Editing a nanobody against ribosomal protein uL29

Let us begin with an arginine. It stands on a helix of our target, the large ribosomal subunit protein uL29 from Terrabacteria group bacterium ANGP1, and the starting nanobody meets it with acidic side chains, hydrophobic side chains and backbone alike. All structures and outcomes here come from computational prediction, not measurement, so real binding may differ.

Here is the target: MSAGDLRELGMSDLAKRLEEAREELFNLRLQRASGKLLNPARVVLVRRTVARLLTVLRERAAGTAEPAGGRP

And the starting nanobody: QVQLVESGGGLVQAGGSLRLSCAASGRTFSTYAAGWFRQAPGKEREFVAAISWNGGFTYYADSVKGRFTISRDNAKNTVYLQMNSLKPEDTAVYYCAADFAGVLVDDEDDVDYWGQGTQVTVSS

This is the structural model for those sequences.
């Protein structure tokens, strides 16, 4: 999901998606640590998703206008 | 950007204790996962301990479980490593590490920022 797609979401949706992405990344990294990780490429993708979510959330915390397509 | 500075290293006898600190400067360290790695002479750098951004999860290398405790104080932008029951095998340069993803930094390839390291020497 691109940063542009994320900017259409409200703050509540962004926070929920961040929590979900972090939970997935945590589980993937635990699987890697125990030698059970089947899809290393998924770790990279989820980490990127976390980065994009944090970027958009930081933009909103800086006082930007509420997005037209998303509300909490 | 995050800058990390370790402190608290030194010389200690086997069985003793040390507490390492990692002070962070820069923005938003409270949203980063933090961890400790170490490198003994002639060896590869290895994972020691990790703590999630909010302190809700900790993870340890098998070699230090039960002896080392990682913690954080986000009001002070500081991460700690309490090292008890130290062994000569714990002798290494200890590095603080930070990862923007905030969950588990157990692999050096995931580290976004490193400290400069602090020497811990455990004598027998």
């Amino acid at each position: 999901m691109s940063a542009g797609d994320l900017r259409e979401l409200g703050m509540s949706d962004l926070a929920k998606r961040l929590e979900e992405a972090r939970e997935e990344l945590f589980n993937l990294r635990l699987q890697r640590a125990s030698g059970k990780l089947l899809n290393p490429a998924r770790v990279v993708l989820v980490r990127r998703t976390v980065a994009r979510l944090l970027t958009v959330l930081r933009e909103r915390a800086a006082g930007t206008a509420e997005p037209a397509g998303g509300r909490p | 950007q995050v800058q990390l500075v370790e402190s608290g290293g030194g010389l200690v006898q086997a069985g003793g204790s040390l507490r390492l600190s990692c002070a962070a400067s820069g923005r938003t360290f409270s949203t980063y996962a933090a961890g400790w790695f170490r490198q003994a002479p002639g060896k590869e750098r290895e994972f020691v301990a990790a703590i999630s951004w909010n302190g809700g999860f900790t993870y340890y290398a098998d070699s230090v479980k039960g002896r080392f405790t990682i913690s954080r104080d986000n009001a002070k932008n500081t991460v700690y490593l309490q090292m008890n029951s130290l062994k000569p095998e714990d002798t290494a340069v200890y590095y603080c590490a930070a990862d923007f993803a905030g969950v588990l930094v157990d692999d050096e390839d995931d580290v976004d920022y490193w400290g400069q390291g602090t020497q811990v020497t455990v004598s027998s």

We number sequentially along each chain, with no antibody scheme. Our arginine is the target's Arg29. Around it lie Arg22, Arg32 and Arg47, along with hydrophobic Leu25, Phe26, Leu30 and Val50. The binder covers this helical surface mainly with CDR3, assisted by CDR2. Each trial edits the running best and is judged against it.

1. We start in CDR3 with F100Y, which comes out behind in the prediction. The binder's Phe100 rests against the target's Arg47, Val50 and Ala51. Tyrosine adds only a hydroxyl, which may be costly to bury there, but the variant has no reliable placement to inspect.

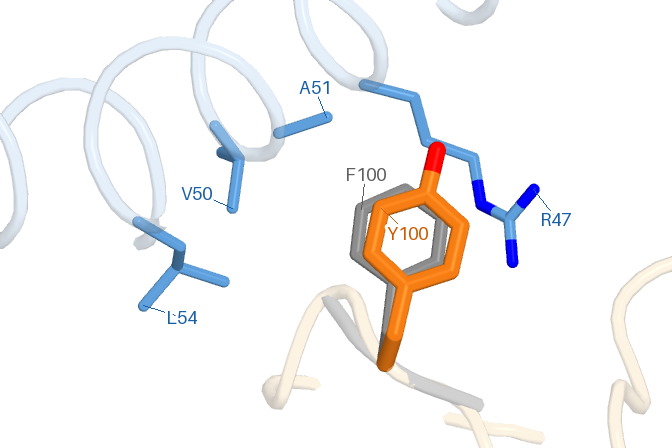
F100Y beside target Arg47, Val50, Ala51 and Leu54, with the old side chain gray, the new one orange and the target's residues blue. Only one of the repeated predictions is pictured each time, with dashes for its possible hydrogen bonds; the text follows the consensus of the predictions, so the two can differ.

2. D106N, also in CDR3, is expected to enhance affinity and joins the running best. The aspartate forms a salt bridge with the target's Arg32; asparagine hydrogen-bonds to that residue and to the backbone of Arg29. An amide can donate hydrogen bonds where a carboxylate cannot, which probably explains the gain.

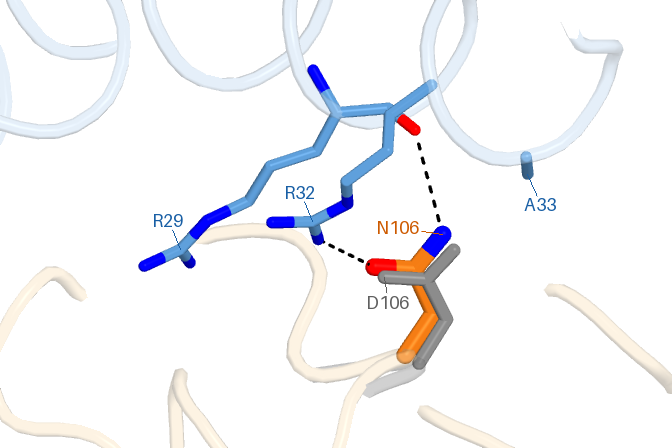
D106N with target Arg29, Arg32 and Ala33.

3. With Y59N in CDR2 and D99L in CDR3, predicted binding is greatly reduced. Beforehand, the binder's Tyr59 lies against the target's Leu30, and its Asp99 pairs with Arg29 and Arg47; afterwards, the complex cannot be modelled confidently. We may suspect the lost charge, but this trial cannot separate the edits.

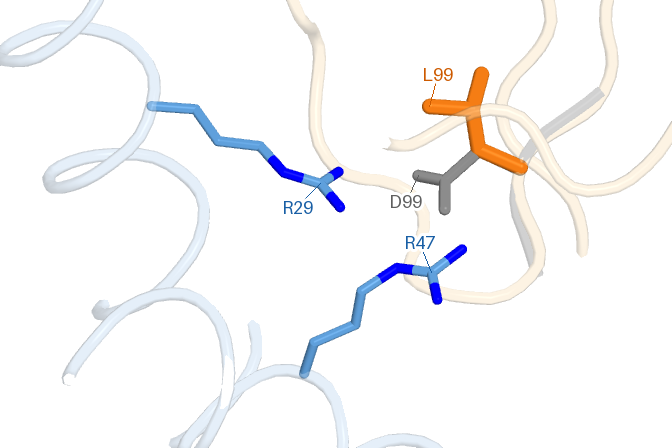
D99L, laid onto the earlier design's pose, with target Arg29 and Arg47.

4. N106L is expected to reduce affinity. Leucine cannot make the asparagine's side-chain hydrogen bonds and only grazes the target's Leu30. Nearby, the binder's Leu104 and Asp107 lose packing too. The position seems to suit a polar group, and Asn106 stays.

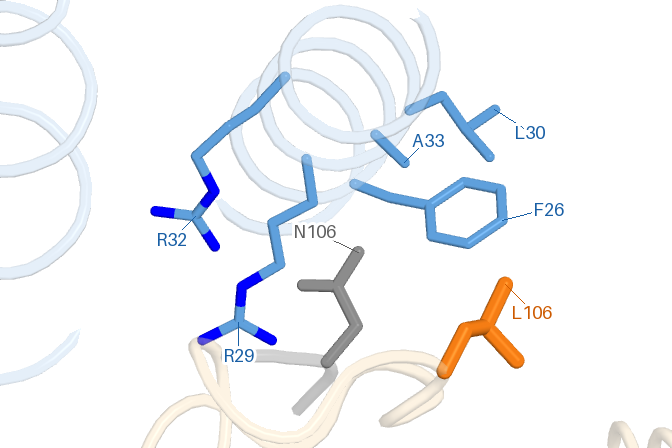
N106L among target Phe26, Arg29, Leu30, Arg32 and Ala33.

5. Now take F57R in CDR2 with L104P in CDR3: the pair comes out ahead in the prediction, and both are kept. Arg57 lies on the target's Phe26, as the phenylalanine does before it. Pro104 gives up leucine's packing against Arg29 and Leu30 but retains Phe26 and the backbone hydrogen bond to Arg29. Meanwhile the binder's Val103 gains a backbone hydrogen bond to Arg29, and its Asp107 a salt bridge to Arg32. Proline may stiffen the loop in a useful shape, though either edit could be responsible.

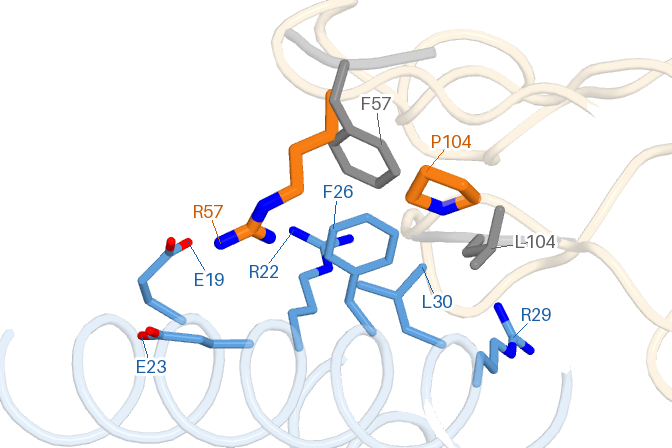
L104P and F57R with target residues including Glu23, Phe26, Arg29 and Leu30.

6. A101K, in CDR3, falls far behind in the prediction. Lysine preserves alanine's backbone hydrogen bond to the target's Arg22 and adds packing against Leu25, Arg47 and Val50. But it brings positive charge close to Arg29, and the binder's Asp99 and Phe100 lose hold of Arg47, while Asp110 trades its backbone bond there for a salt bridge. Repulsion and crowding are both plausible.

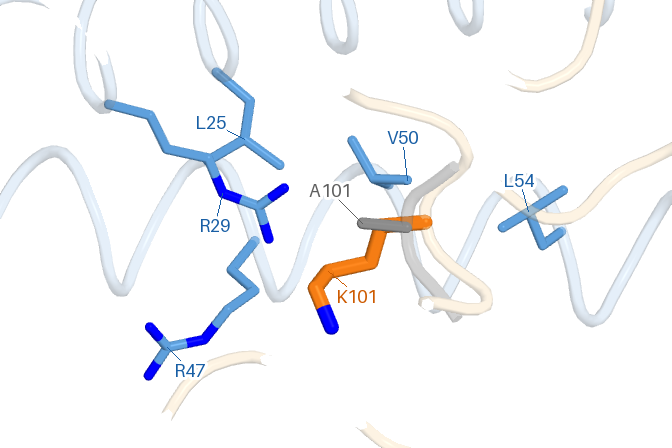
A101K with target Leu25, Arg29, Arg47, Val50 and Leu54.

7. What about A101W? Predicted binding is again sharply reduced. Tryptophan reaches the same target residues without a charge, yet the binder shifts, its Asp99 and Phe100 disengage from Arg47, and its Tyr59 leaves Leu30. Bulk therefore looks like the shared problem: new contacts come at the expense of established ones.

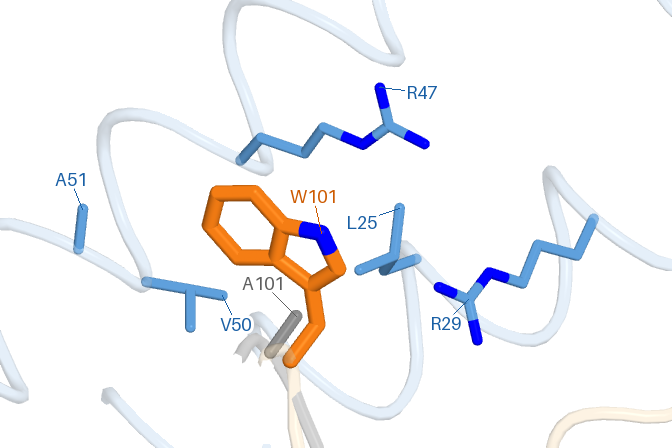
A101W with target Leu25, Arg29, Arg47, Val50 and Ala51.

8. Next door, G102S is expected to reduce affinity greatly. Glycine hardly meets the target's Arg22, whereas serine hydrogen-bonds to that residue's backbone, touches Leu25 and bonds through its own backbone to Arg29. The binder's Ala101 even gains contact with Val50. These contacts do not explain the loss; perhaps the loop needs a backbone conformation that glycine adopts more easily.

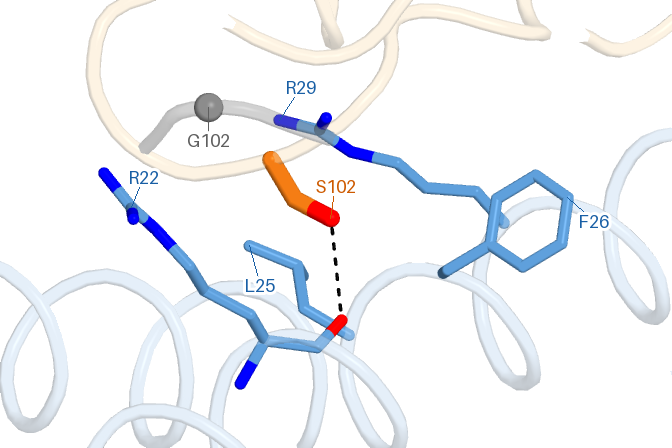
G102S with target Arg22, Leu25, Phe26 and Arg29.

9. Together, D99S and P104G come out far behind in the prediction. Serine lacks the charge that pairs with the target's Arg29 and Arg47, and glycine lacks the ring that meets Phe26. No trustworthy arrangement emerges, so we cannot apportion the loss from this trial.

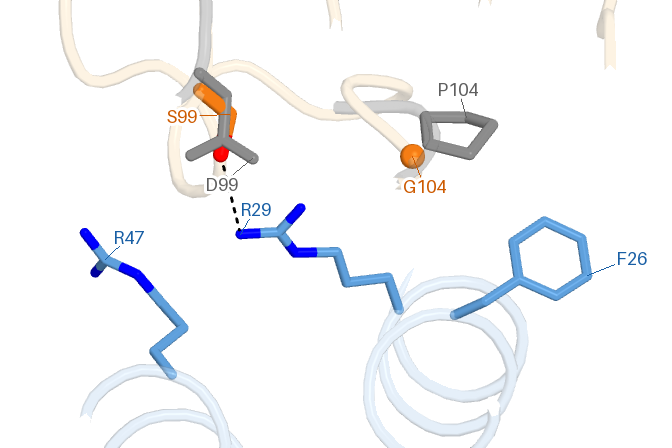
D99S and P104G with target Phe26, Arg29 and Arg47.

10. With P104G alone, predicted binding is greatly reduced. Glycine loses the packing on the target's Phe26 and the backbone bond to Arg29. The damage spreads, separating the binder's Tyr59 from Leu30, Asp99 from Arg47, and the Val103 backbone from Arg29. Since leucine and proline both serve here, we can infer a need for a side chain that covers Phe26 and limits flexibility.

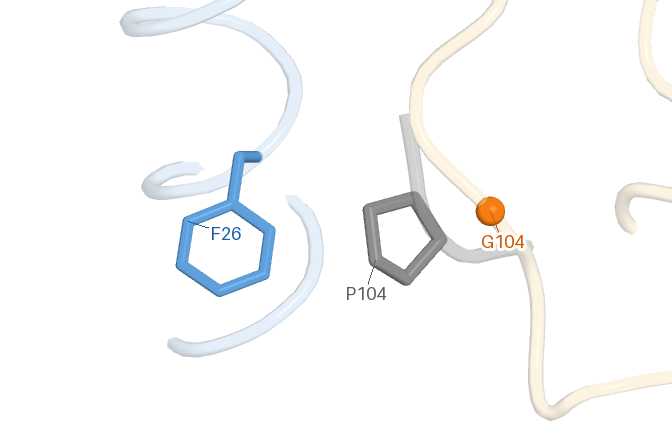
P104G beside target Phe26.

11. V103Y with P104L lands far behind in the prediction. The binder's Val103 nestles among the target's Arg22, Leu25, Phe26 and Arg29; tyrosine abandons Leu25 and Arg29 and reaches Glu23. Leu104 keeps proline's contacts. The binder's Arg57 gains a salt bridge to Glu23, but its Asn106 loses the bond to the Arg29 backbone. Leucine is tolerated in earlier designs, so an oversized tyrosine is the likelier cause, though it is not tested alone.

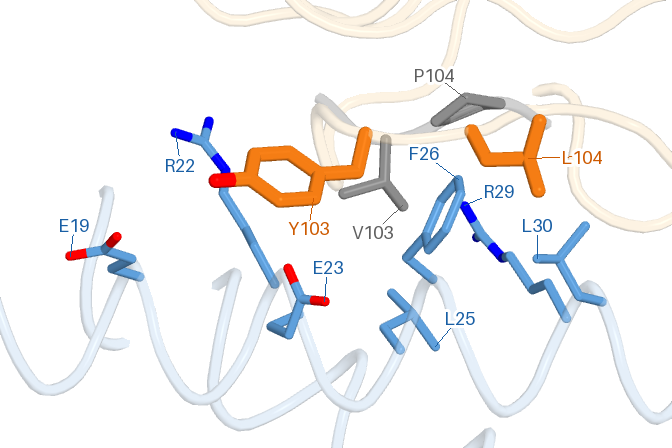
V103Y and P104L with target residues including Arg22, Glu23, Leu25, Phe26 and Arg29.

12. Under the CDR3 edits V105M and D107S, predicted binding is improved, and both carry forward. Methionine, like valine, only brushes the target's Arg29. Serine gives up aspartate's packing and salt bridge with Arg32, while the binder's Asn106 newly settles against Arg29. The loop may sit more comfortably, but the contacts offer no clear explanation and single out neither edit.

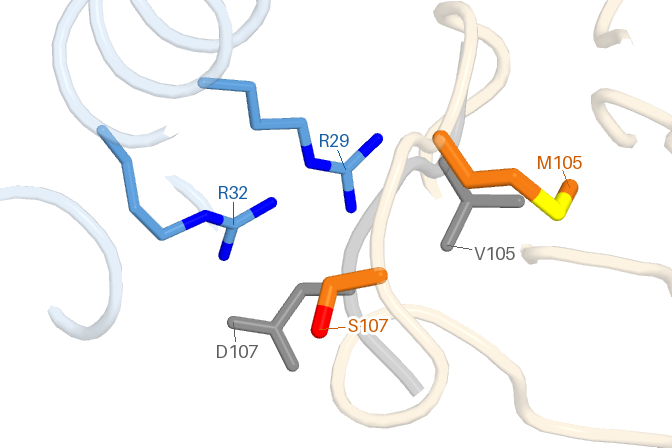
D107S and V105M with target Arg29 and Arg32.

13. D99A is expected to reduce affinity severely. Alanine removes the carboxylate bridging the target's Arg29 and Arg47, and the binder can no longer be placed with confidence. Here the position is isolated, and the result agrees with the leucine and serine variants: this acid appears to anchor the interface.

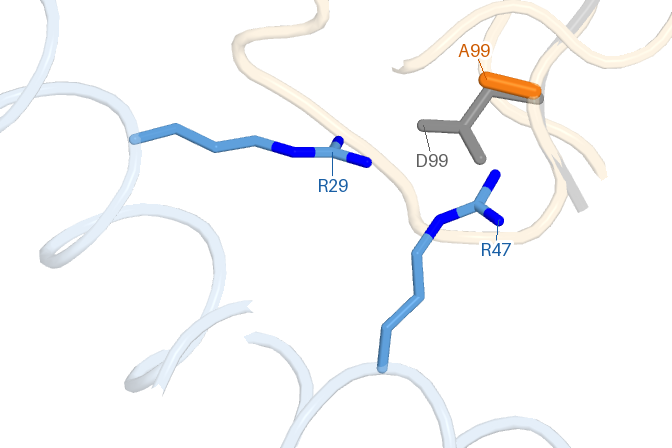
D99A, laid onto the earlier design's pose, with target Arg29 and Arg47.

14. Over in CDR1, T28A leaves predicted binding essentially unchanged. Either side chain merely skims the target's Arg58, so there is presumably little to gain or lose. The running best keeps threonine.

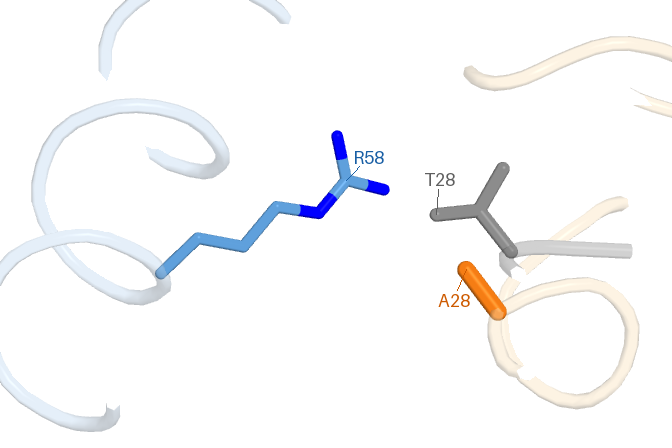
T28A beside target Arg58.

15. D112Q, late in CDR3, comes out ahead in the prediction and is adopted. Notice that a salt bridge to the target's Arg47 gives way to only a glancing contact, which by itself explains no gain. The binder's Asp99 and Asp110 already engage that arginine, so another acid nearby may be surplus.

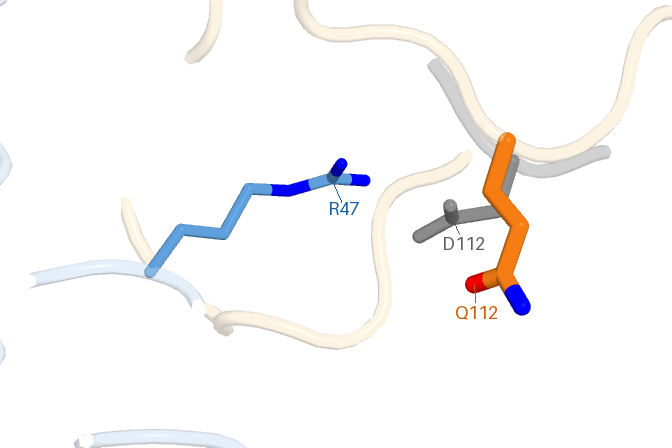
D112Q beside target Arg47.

16. With F100W, predicted binding is reduced. In the running best, phenylalanine contacts the target's Arg47 and Ala51; tryptophan extends to Val50 and Leu54 as well. The wider contact does not account for the result, but since tyrosine also falls behind, the spot seems to prefer a smaller, wholly nonpolar ring.

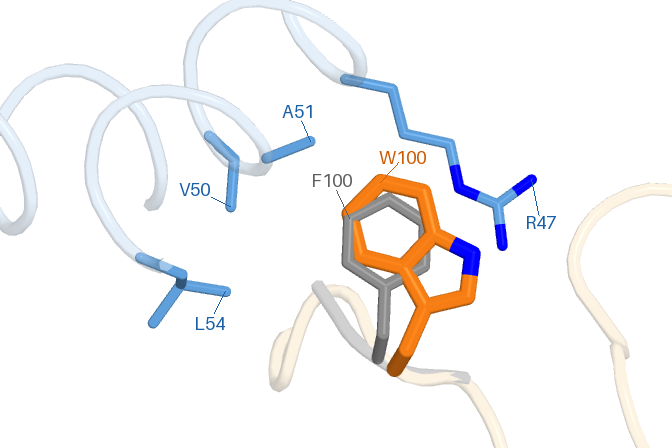
F100W with target Arg47, Val50, Ala51 and Leu54.

Our overall best, then, is the design from trial 15, carrying F57R, L104P, V105M, D106N, D107S and D112Q. It comes out far ahead of the start in the prediction, with a confidently modelled interface.

Here is its sequence: QVQLVESGGGLVQAGGSLRLSCAASGRTFSTYAAGWFRQAPGKEREFVAAISWNGGRTYYADSVKGRFTISRDNAKNTVYLQMNSLKPEDTAVYYCAADFAGVPMNSEDDVQYWGQGTQVTVSS

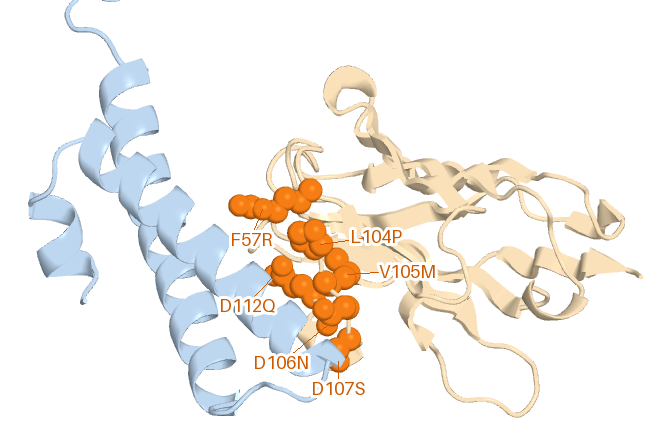
The whole final complex, with the target pale blue, the binder pale orange and side chains that differ from the start as orange spheres.

So what does this target want? The predictions favor well-placed acids: the binder's Asp99 between the target's Arg29 and Arg47, with Asp110, never edited, bridging Arg29 and Arg32. They favor a compact CDR3 stretch of Phe100, small Ala101 and Gly102, then Val103 and Pro104, which cover the target's Phe26 and offer backbone to Arg29, followed by a hydrogen-bonding amide at 106. From CDR2, Trp53, Arg57 and Tyr59 supply packing against the target's Arg22, Phe26 and Leu30.

They disfavor removing the charge at binder position 99, enlarging residues 100 to 102 and probably 103, or placing glycine at 104 or leucine at 106. And although this site is rich in arginine, not every salt bridge is worth keeping: the design with the best predicted binding is neutral at 106, 107 and 112.